Reading a minibinder against a DUF2141 protein, swap by swap

Our target is a DUF2141 domain-containing protein from Cytophagales.

Target sequence: MLLNLLLTLFLMFGTNTSNDHQELTLTVNNIPNSNGVIRVLLFQGPEGFPDQPKLAFQNASIKILNNTATHTFKNLPNGTYAISLFHDSQNTGKLRTNTFGIPKDGYGFSNNAASLVGAPSFEKAAFKLTKDVKHINIKLR

Starting binder sequence: SEEEADVARLAYLRAELARRAEEARRNGDDGTGPEAWLNGNAVSDFVMNLFAFQVAERIRRRRLRRQ

The two are predicted to dock like this:
């Protein structure tokens, strides 16, 4: 009885995917050069945002052409998302800092979110993806 | 005081970053390969460096206002 109920509920949630074919195009601007790639994490909730790749819904490494990077995420359900990204300018998988520990490579968050101390919260970076929302821009900082 | 809390916060962040760097060196992690950025502490260390920079700037501005 209980197992059949759980399977029924699970199937109901699993079959509500009529909106899982949305596409989101990300454009990253204010990139100082075309070296390396933009590393991107796409999150569906606050867990792990902005810095835990294992908890991201999708990730991407985007080529930079003419100091701009563009990427289209596909097969996204409608819902709430946030993006964190950084410029891996030397394509090492590491973020550069100067001798004082100050980040040398640019970074950014959706909604161009910022915080006085630390990274912005998921709520400040969050946006809703619906069939009417197809593009976002992030300014590299 | 708020400055004492910020100084302690900055010291903690810097110590934790130093500890992670030493651990990576001991493990021989060179961070190469197309997925290395996903498997290490690279993104988390970036966030900690950003926090440390912002805290240090807040301390600096507060001290300059007292001059």
């Amino acid at each position: 009885m209980l197992l059949n109920l759980l399977l029924t509920l699970f199937l109901m949630f699993g079959t509500n995917t009529s909106n899982d074919h949305q596409e989101l195009t990300l454009t990253v601007n204010n990139i100082p050069n075309s070296n390396g790639v933009i590393r991107v994490l796409l999150f569906q909730g606050p867990e792990g945002f902005p810095d835990q790749p294992k908890l991201a819904f999708q990730n991407a490494s985007i080529k930079i052409l003419n100091n701009t990077a563009t990427h289209t995420f596909k097969n996204l359900p409608n819902g709430t998302y946030a993006i964190s990204l950084f410029h891996d300018s030397q394509n090492t998988g590491k973020l550069r800092t100067n001798t004082f520990g100050i980040p040398k490579d640019g970074y950014g968050f959706s909604n161009n979110a910022a915080s006085l101390v630390g990274a912005p919260s998921f709520e400040k970076a969050a946006f809703k993806l619906t069939k009417d929302v197809k593009h976002i821009n992030i300014k590299l900082r | 005081s708020e400055e004492e809390a910020d100084v302690a916060r900055l010291a903690y962040l810097r110590a934790e970053l130093a500890r992670r760097a030493e651990e990576a060196r001991r493990n021989g992690d060179d961070g190469t390969g197309p997925e290395a950025w996903l498997n290490g502490n690279a993104v988390s260390d970036f966030v900690m460096n950003l926090f440390a920079f912002q805290v240090a700037e807040r301390i600096r501005r507060r001290r300059l206002r007292r001059q």

Every structure and every change in binding described here is a computed prediction, not an experimental observation.

The starting binder is our first template, the design a variant has to beat. Does D30->N/R58->M strengthen its binding to the target?

Prediction: No, modelled binding gets weaker. In the template, loop residue D30 only grazes target K94, and R58, on the binder's second helix, just reaches target V117. With both charges removed, the variant cannot be placed reliably on the target, and we cannot tell which swap is responsible. Neither is kept.

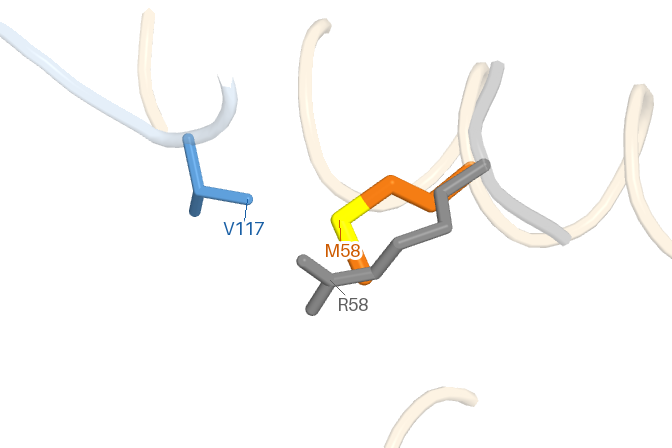
R58->M near target V117, with the variant laid onto the template's pose, the old side chain in gray, the new one in orange and the target in blue. Each close-up shows one of several predicted models, with close polar atoms joined by dashes; the discussion ignores those that don't recur across predictions.

What happens to binding if we go with P34->Y?

Prediction: Binding is expected to weaken. P34 sits in a binder loop, brushing target R39, and the tyrosine variant has no dependable bound arrangement. Proline restricts the backbone, so it may help shape this loop, or tyrosine may simply be too bulky here. The template keeps P34.

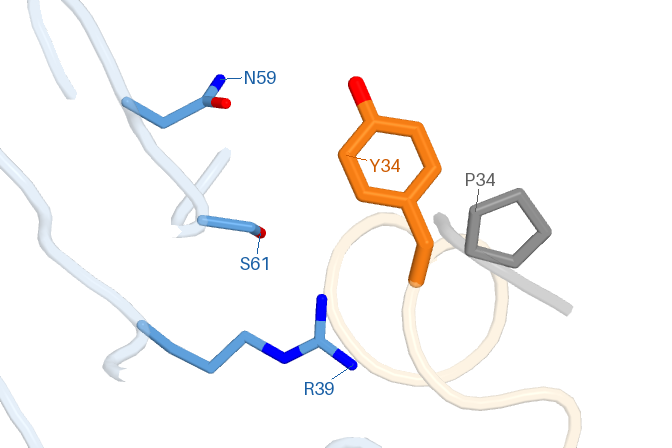
P34->Y beside target R39, N59 and S61.

Does N49->R/F53->H leave the binder's affinity intact?

Prediction: No, computed affinity drops. Both positions are on the binder's second helix, where N49 rests against target T97 and F53 against target I102. The swaps bring in a long, charged side chain and a smaller, more polar ring. The variant's placement is too uncertain to show new contacts, and this step alone cannot divide the blame. The template stands.

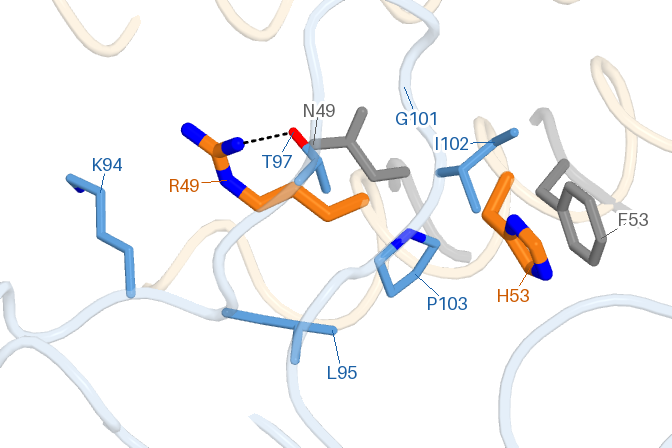
N49->R/F53->H among target residues including T97, G101, I102 and P103.

Where does the L38->A variant land relative to the template?

Prediction: Below it. From the binder's loop, L38 leans on target P53 and N59. Alanine cuts that side chain back to a methyl group, and no convincing bound position emerges. Leucine's reach probably helps seat the loop, and it stays.

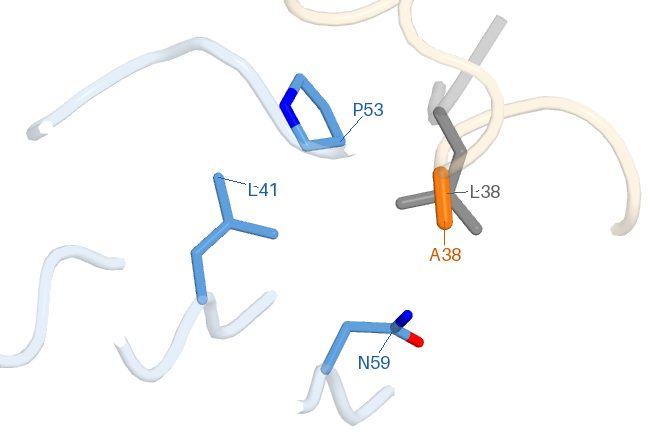
L38->A with target L41, P53 and N59.

Frankly, is A42->S bad news for binding?

Prediction: Yes, predicted binding suffers. A42, on the binder's second helix, makes only glancing contact with target G93, yet adding a hydroxyl leaves the whole placement uncertain. Serine favors helices less than alanine does, which may matter, but so faint a contact does not explain the result. We keep A42.

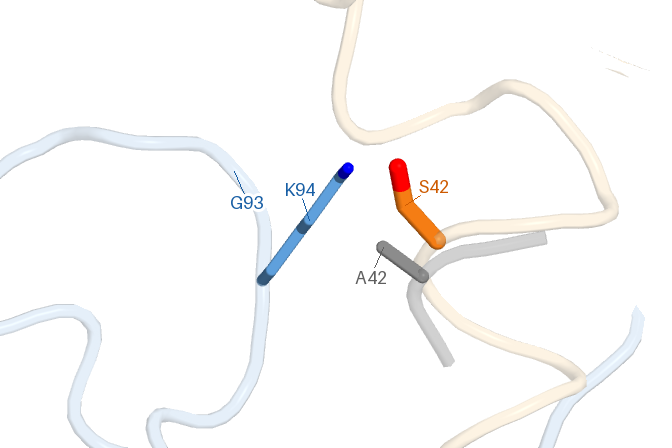
A42->S next to target G93 and K94.

Does V47->F strengthen binding to the target?

Prediction: Yes, it strengthens modelled binding. V47, on the second helix, lies against target D51. Phenylalanine keeps that contact and extends to target Y107 and F109, while binder L38 loses touch with target P53. A ring meeting aromatic neighbors is a plausible source of the gain, at least in this sequence. The variant becomes the template.

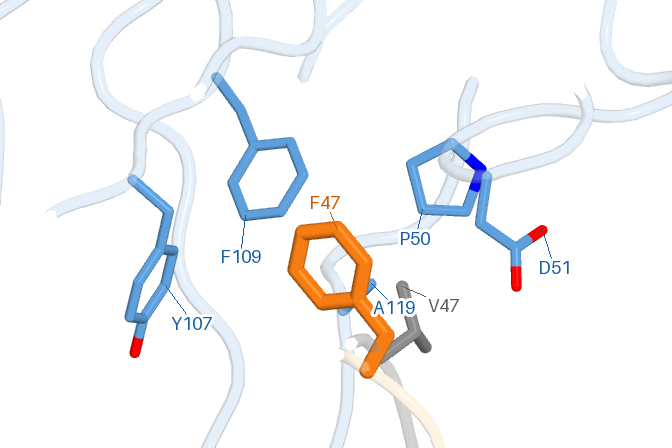
V47->F with target P50, D51, Y107, F109 and A119.

What happens to binding if we now make F53->A?

Prediction: Nothing really; computed binding is roughly unchanged. Alanine at binder position 53 still meets target I102, as phenylalanine does. This suggests that a small nonpolar side chain is enough here. With no gain, the template retains F53.

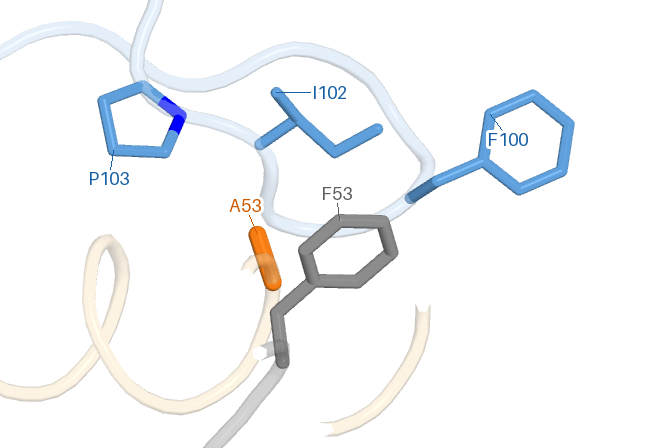
F53->A beside target F100, I102 and P103.

Does N49->R on its own leave affinity intact?

Prediction: Yes, predicted affinity is intact. In this template binder N49 sits against target G101, whereas arginine only skims target T97. The longer, charged side chain seems to find little to hold, and it is not kept. Because the template has changed, we cannot conclude that F53->H caused the earlier paired loss.

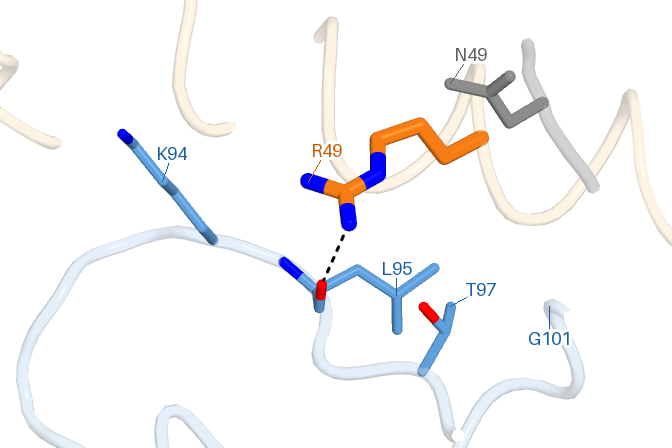
N49->R near target K94, L95, T97 and G101.

Where does F51->E/V55->L land relative to the template?

Prediction: Above it. Both positions face a target loop from the binder's second helix. F51 covers target G118 and A119, while glutamate keeps only G118. V55 hardly reaches target V117, while the longer leucine settles against it. Elsewhere, binder T32 gains contact with target K94, and binder S44 loses a hydrogen bond to target D51. A closer nonpolar fit at V117 is an appealing explanation, but the swaps arrive together and neither can claim the credit. Both go into the new template.

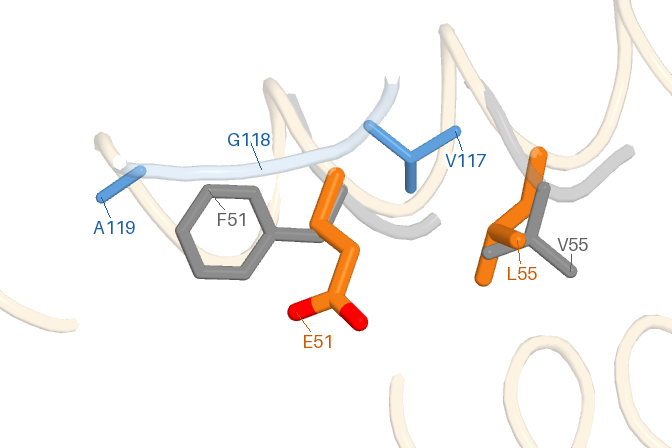
F51->E/V55->L along target V117, G118 and A119.

On this new template, is N49->R bad news for binding?

Prediction: No, it is neutral news for modelled binding. Binder N49 now rests on target T97, and arginine trades that for light touches on T97, G101 and P103. The backbone of binder P34 also gains a hydrogen bond to target R39. These shifts bring no clear advantage, so N49 stays.

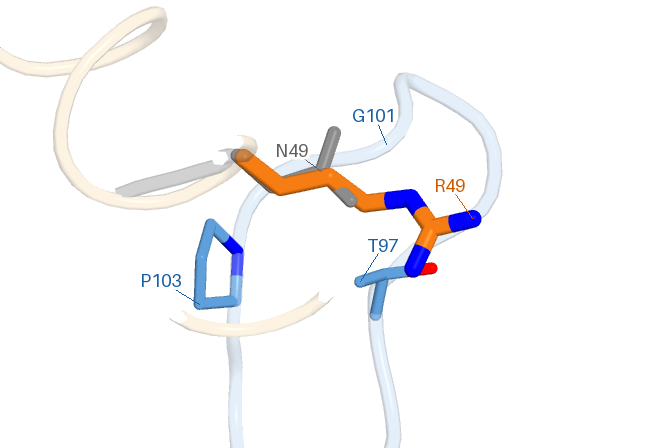
N49->R with target T97, G101 and P103.

Does D30->N by itself strengthen binding?

Prediction: No, binding is expected to stay about the same. Binder D30 makes a backbone hydrogen bond to target K94, and asparagine preserves it, while binder N49 picks up target G101. A bond made through the backbone need not depend on side-chain charge, which may explain the tolerance in this template. We carry on with D30.

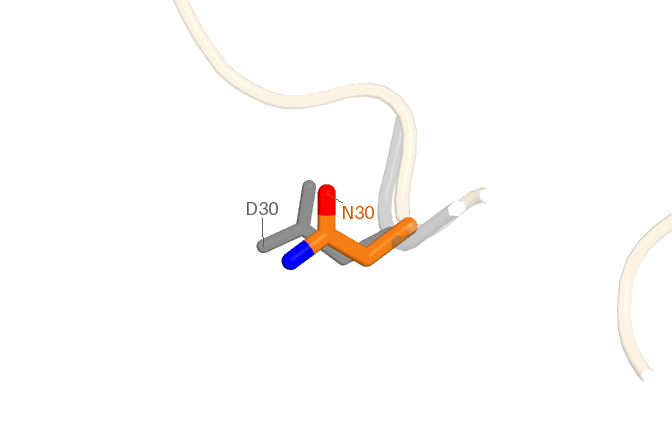
D30->N in the binder, with no target residue close enough to be drawn.

What happens to binding if we go with Q54->E?

Prediction: Computed binding hardly moves. Q54, on the second helix, lies against target V117 and hydrogen-bonds to the backbone of target G118. Glutamate has nearly the same shape and does both jobs, so the added charge appears tolerable. Meanwhile binder S44 regains its hydrogen bond to target D51, and binder F47 loses contact with that residue. The template is unchanged.

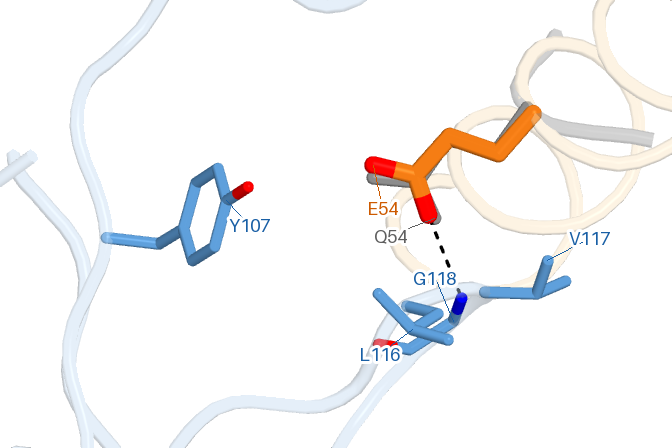
Q54->E among target Y107, L116, V117 and G118.

Does N49->D/L55->F leave affinity intact?

Prediction: No, predicted affinity drops. Binder position 49 shifts from target T97 to target L95, putting a negative charge beside a nonpolar side chain, while phenylalanine at 55 still meets target V117. Farther away, binder T32 leaves target K94, and binder G33 loses its backbone-to-backbone hydrogen bond with target T92. Binder F46 exchanges target P103 for F86. The loosened loop may account for the drop, though either swap could be behind it. Both are set aside.

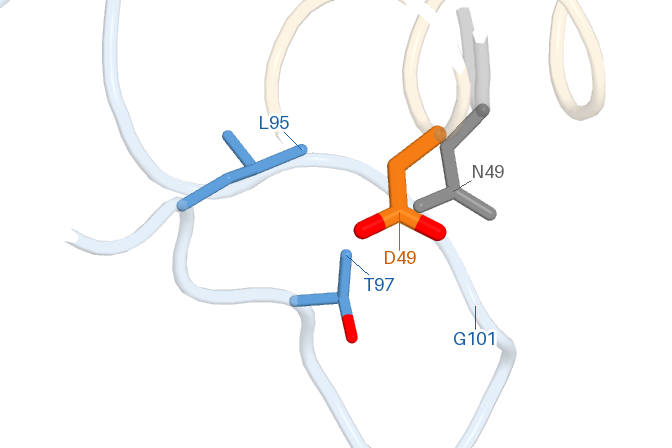
N49->D beside target L95, T97 and G101.

Where does F47->K/L50->F land relative to the template?

Prediction: Far below it. Binder F47 contacts target D51, Y107 and F109, and L50, a helical turn away, nestles against target P103 and Y107. The variant has no trustworthy placement. Lysine might look like a partner for D51, but it would also bring charge into aromatic surroundings, and a ring at 50 might crowd them. This step cannot separate those possibilities, and the template stands.

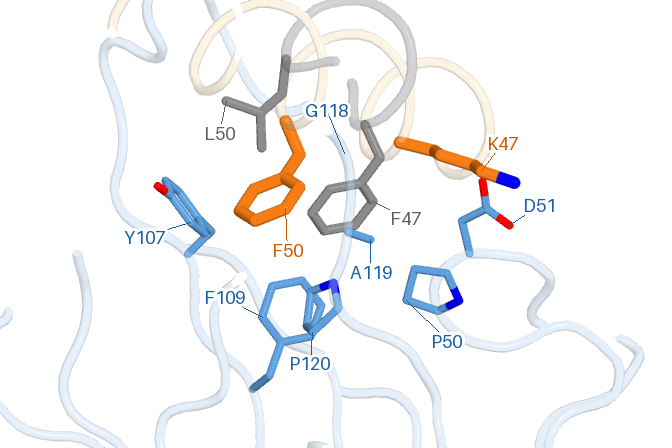
F47->K/L50->F with target residues including D51, Y107, F109 and A119.

Honestly, is F47->V, a return to the starting residue, bad news for binding?

Prediction: No, good news: modelled binding rises. Valine gives up target Y107 and F109, keeps D51 and meets F86. Binder F46 also gains target F86 as binder W37 loses it, and binder N49 gains target G101. Earlier, phenylalanine beats valine at this very position, so neither is simply the better residue. The difference now is E51 and L55, which may seat the helix in a way that suits the smaller side chain, although the contacts do not settle why. V47 goes into the template.

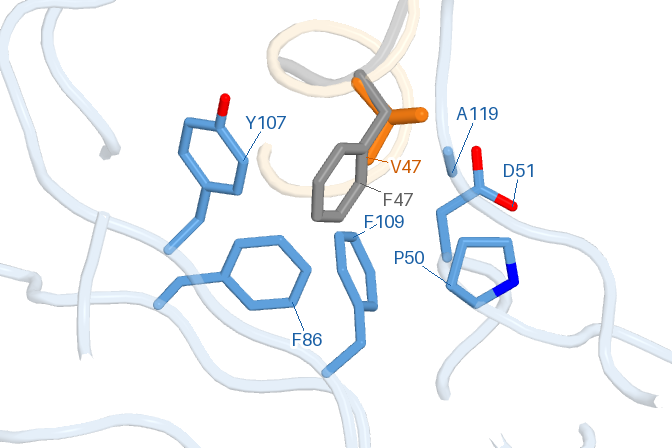
F47->V with target residues including D51, F86, Y107 and F109.

Does R58->L strengthen binding to the target?

Prediction: No, computed binding stays about the same. Binder R58 already leans on target V117, and leucine keeps that contact while adding target L116. Arginine's hydrocarbon stem may already supply what this spot rewards. The template keeps R58.

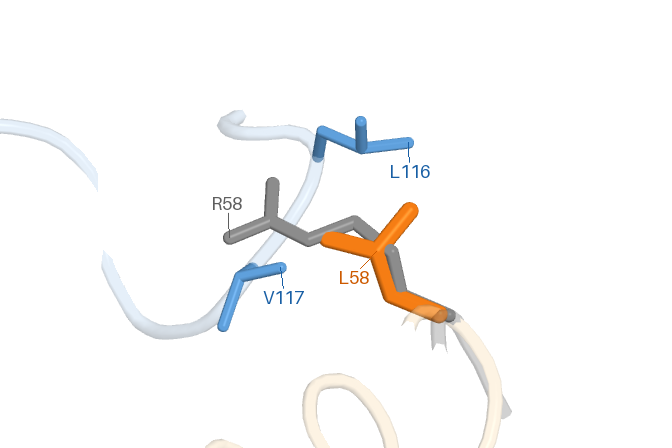
R58->L next to target L116 and V117.

The best design overall is the template left by the F47->V step: SEEEADVARLAYLRAELARRAEEARRNGDDGTGPEAWLNGNAVSDFVMNLEAFQLAERIRRRRLRRQ

It ranks far above the start, and its interface is predicted with confidence. Because position 47 returns to valine, it differs from the start only by F51->E/V55->L.

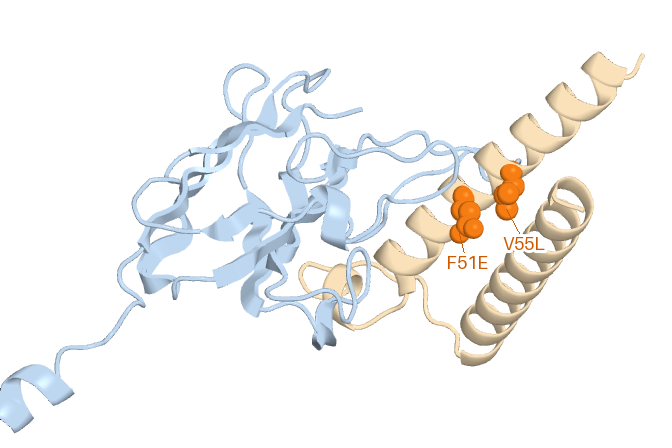
The whole final complex, with the target in pale blue, the binder in pale orange and the changed side chains, E51 and L55, as orange spheres.

So what does this target want from a binder? The predictions favor a largely nonpolar helix face. Binder V43 and V47 meet target D51 and F86, the ring of F46 lies among target F86, L95, P103, D105 and Y107, and L50 meets target P103 and Y107. Position 47 does well with a nonpolar side chain whose best size depends on the rest of the helix. Farther along, the favored pair is E51 with L55, against target G118 and V117, with either glutamine or glutamate at 54 bonding to the G118 backbone.

In the binder's loop, the predictions favor keeping proline at 34 and leucine at 38. W37, never varied, spans target R39, L41, N59 and G93, and the backbones of binder residues 30 and 33 bond to target K94 and T92. On the templates where they are tried singly, asparagine at 30, arginine at 49, alanine at 53 and leucine at 58 make little difference.

The predictions disfavor tyrosine at 34, alanine at 38 and serine at 42, along with the pairs D30->N/R58->M, N49->R/F53->H, N49->D/L55->F and, most strongly, F47->K/L50->F. Each preference belongs to the template it is computed on, so a swap is worth asking about again once its neighbors change.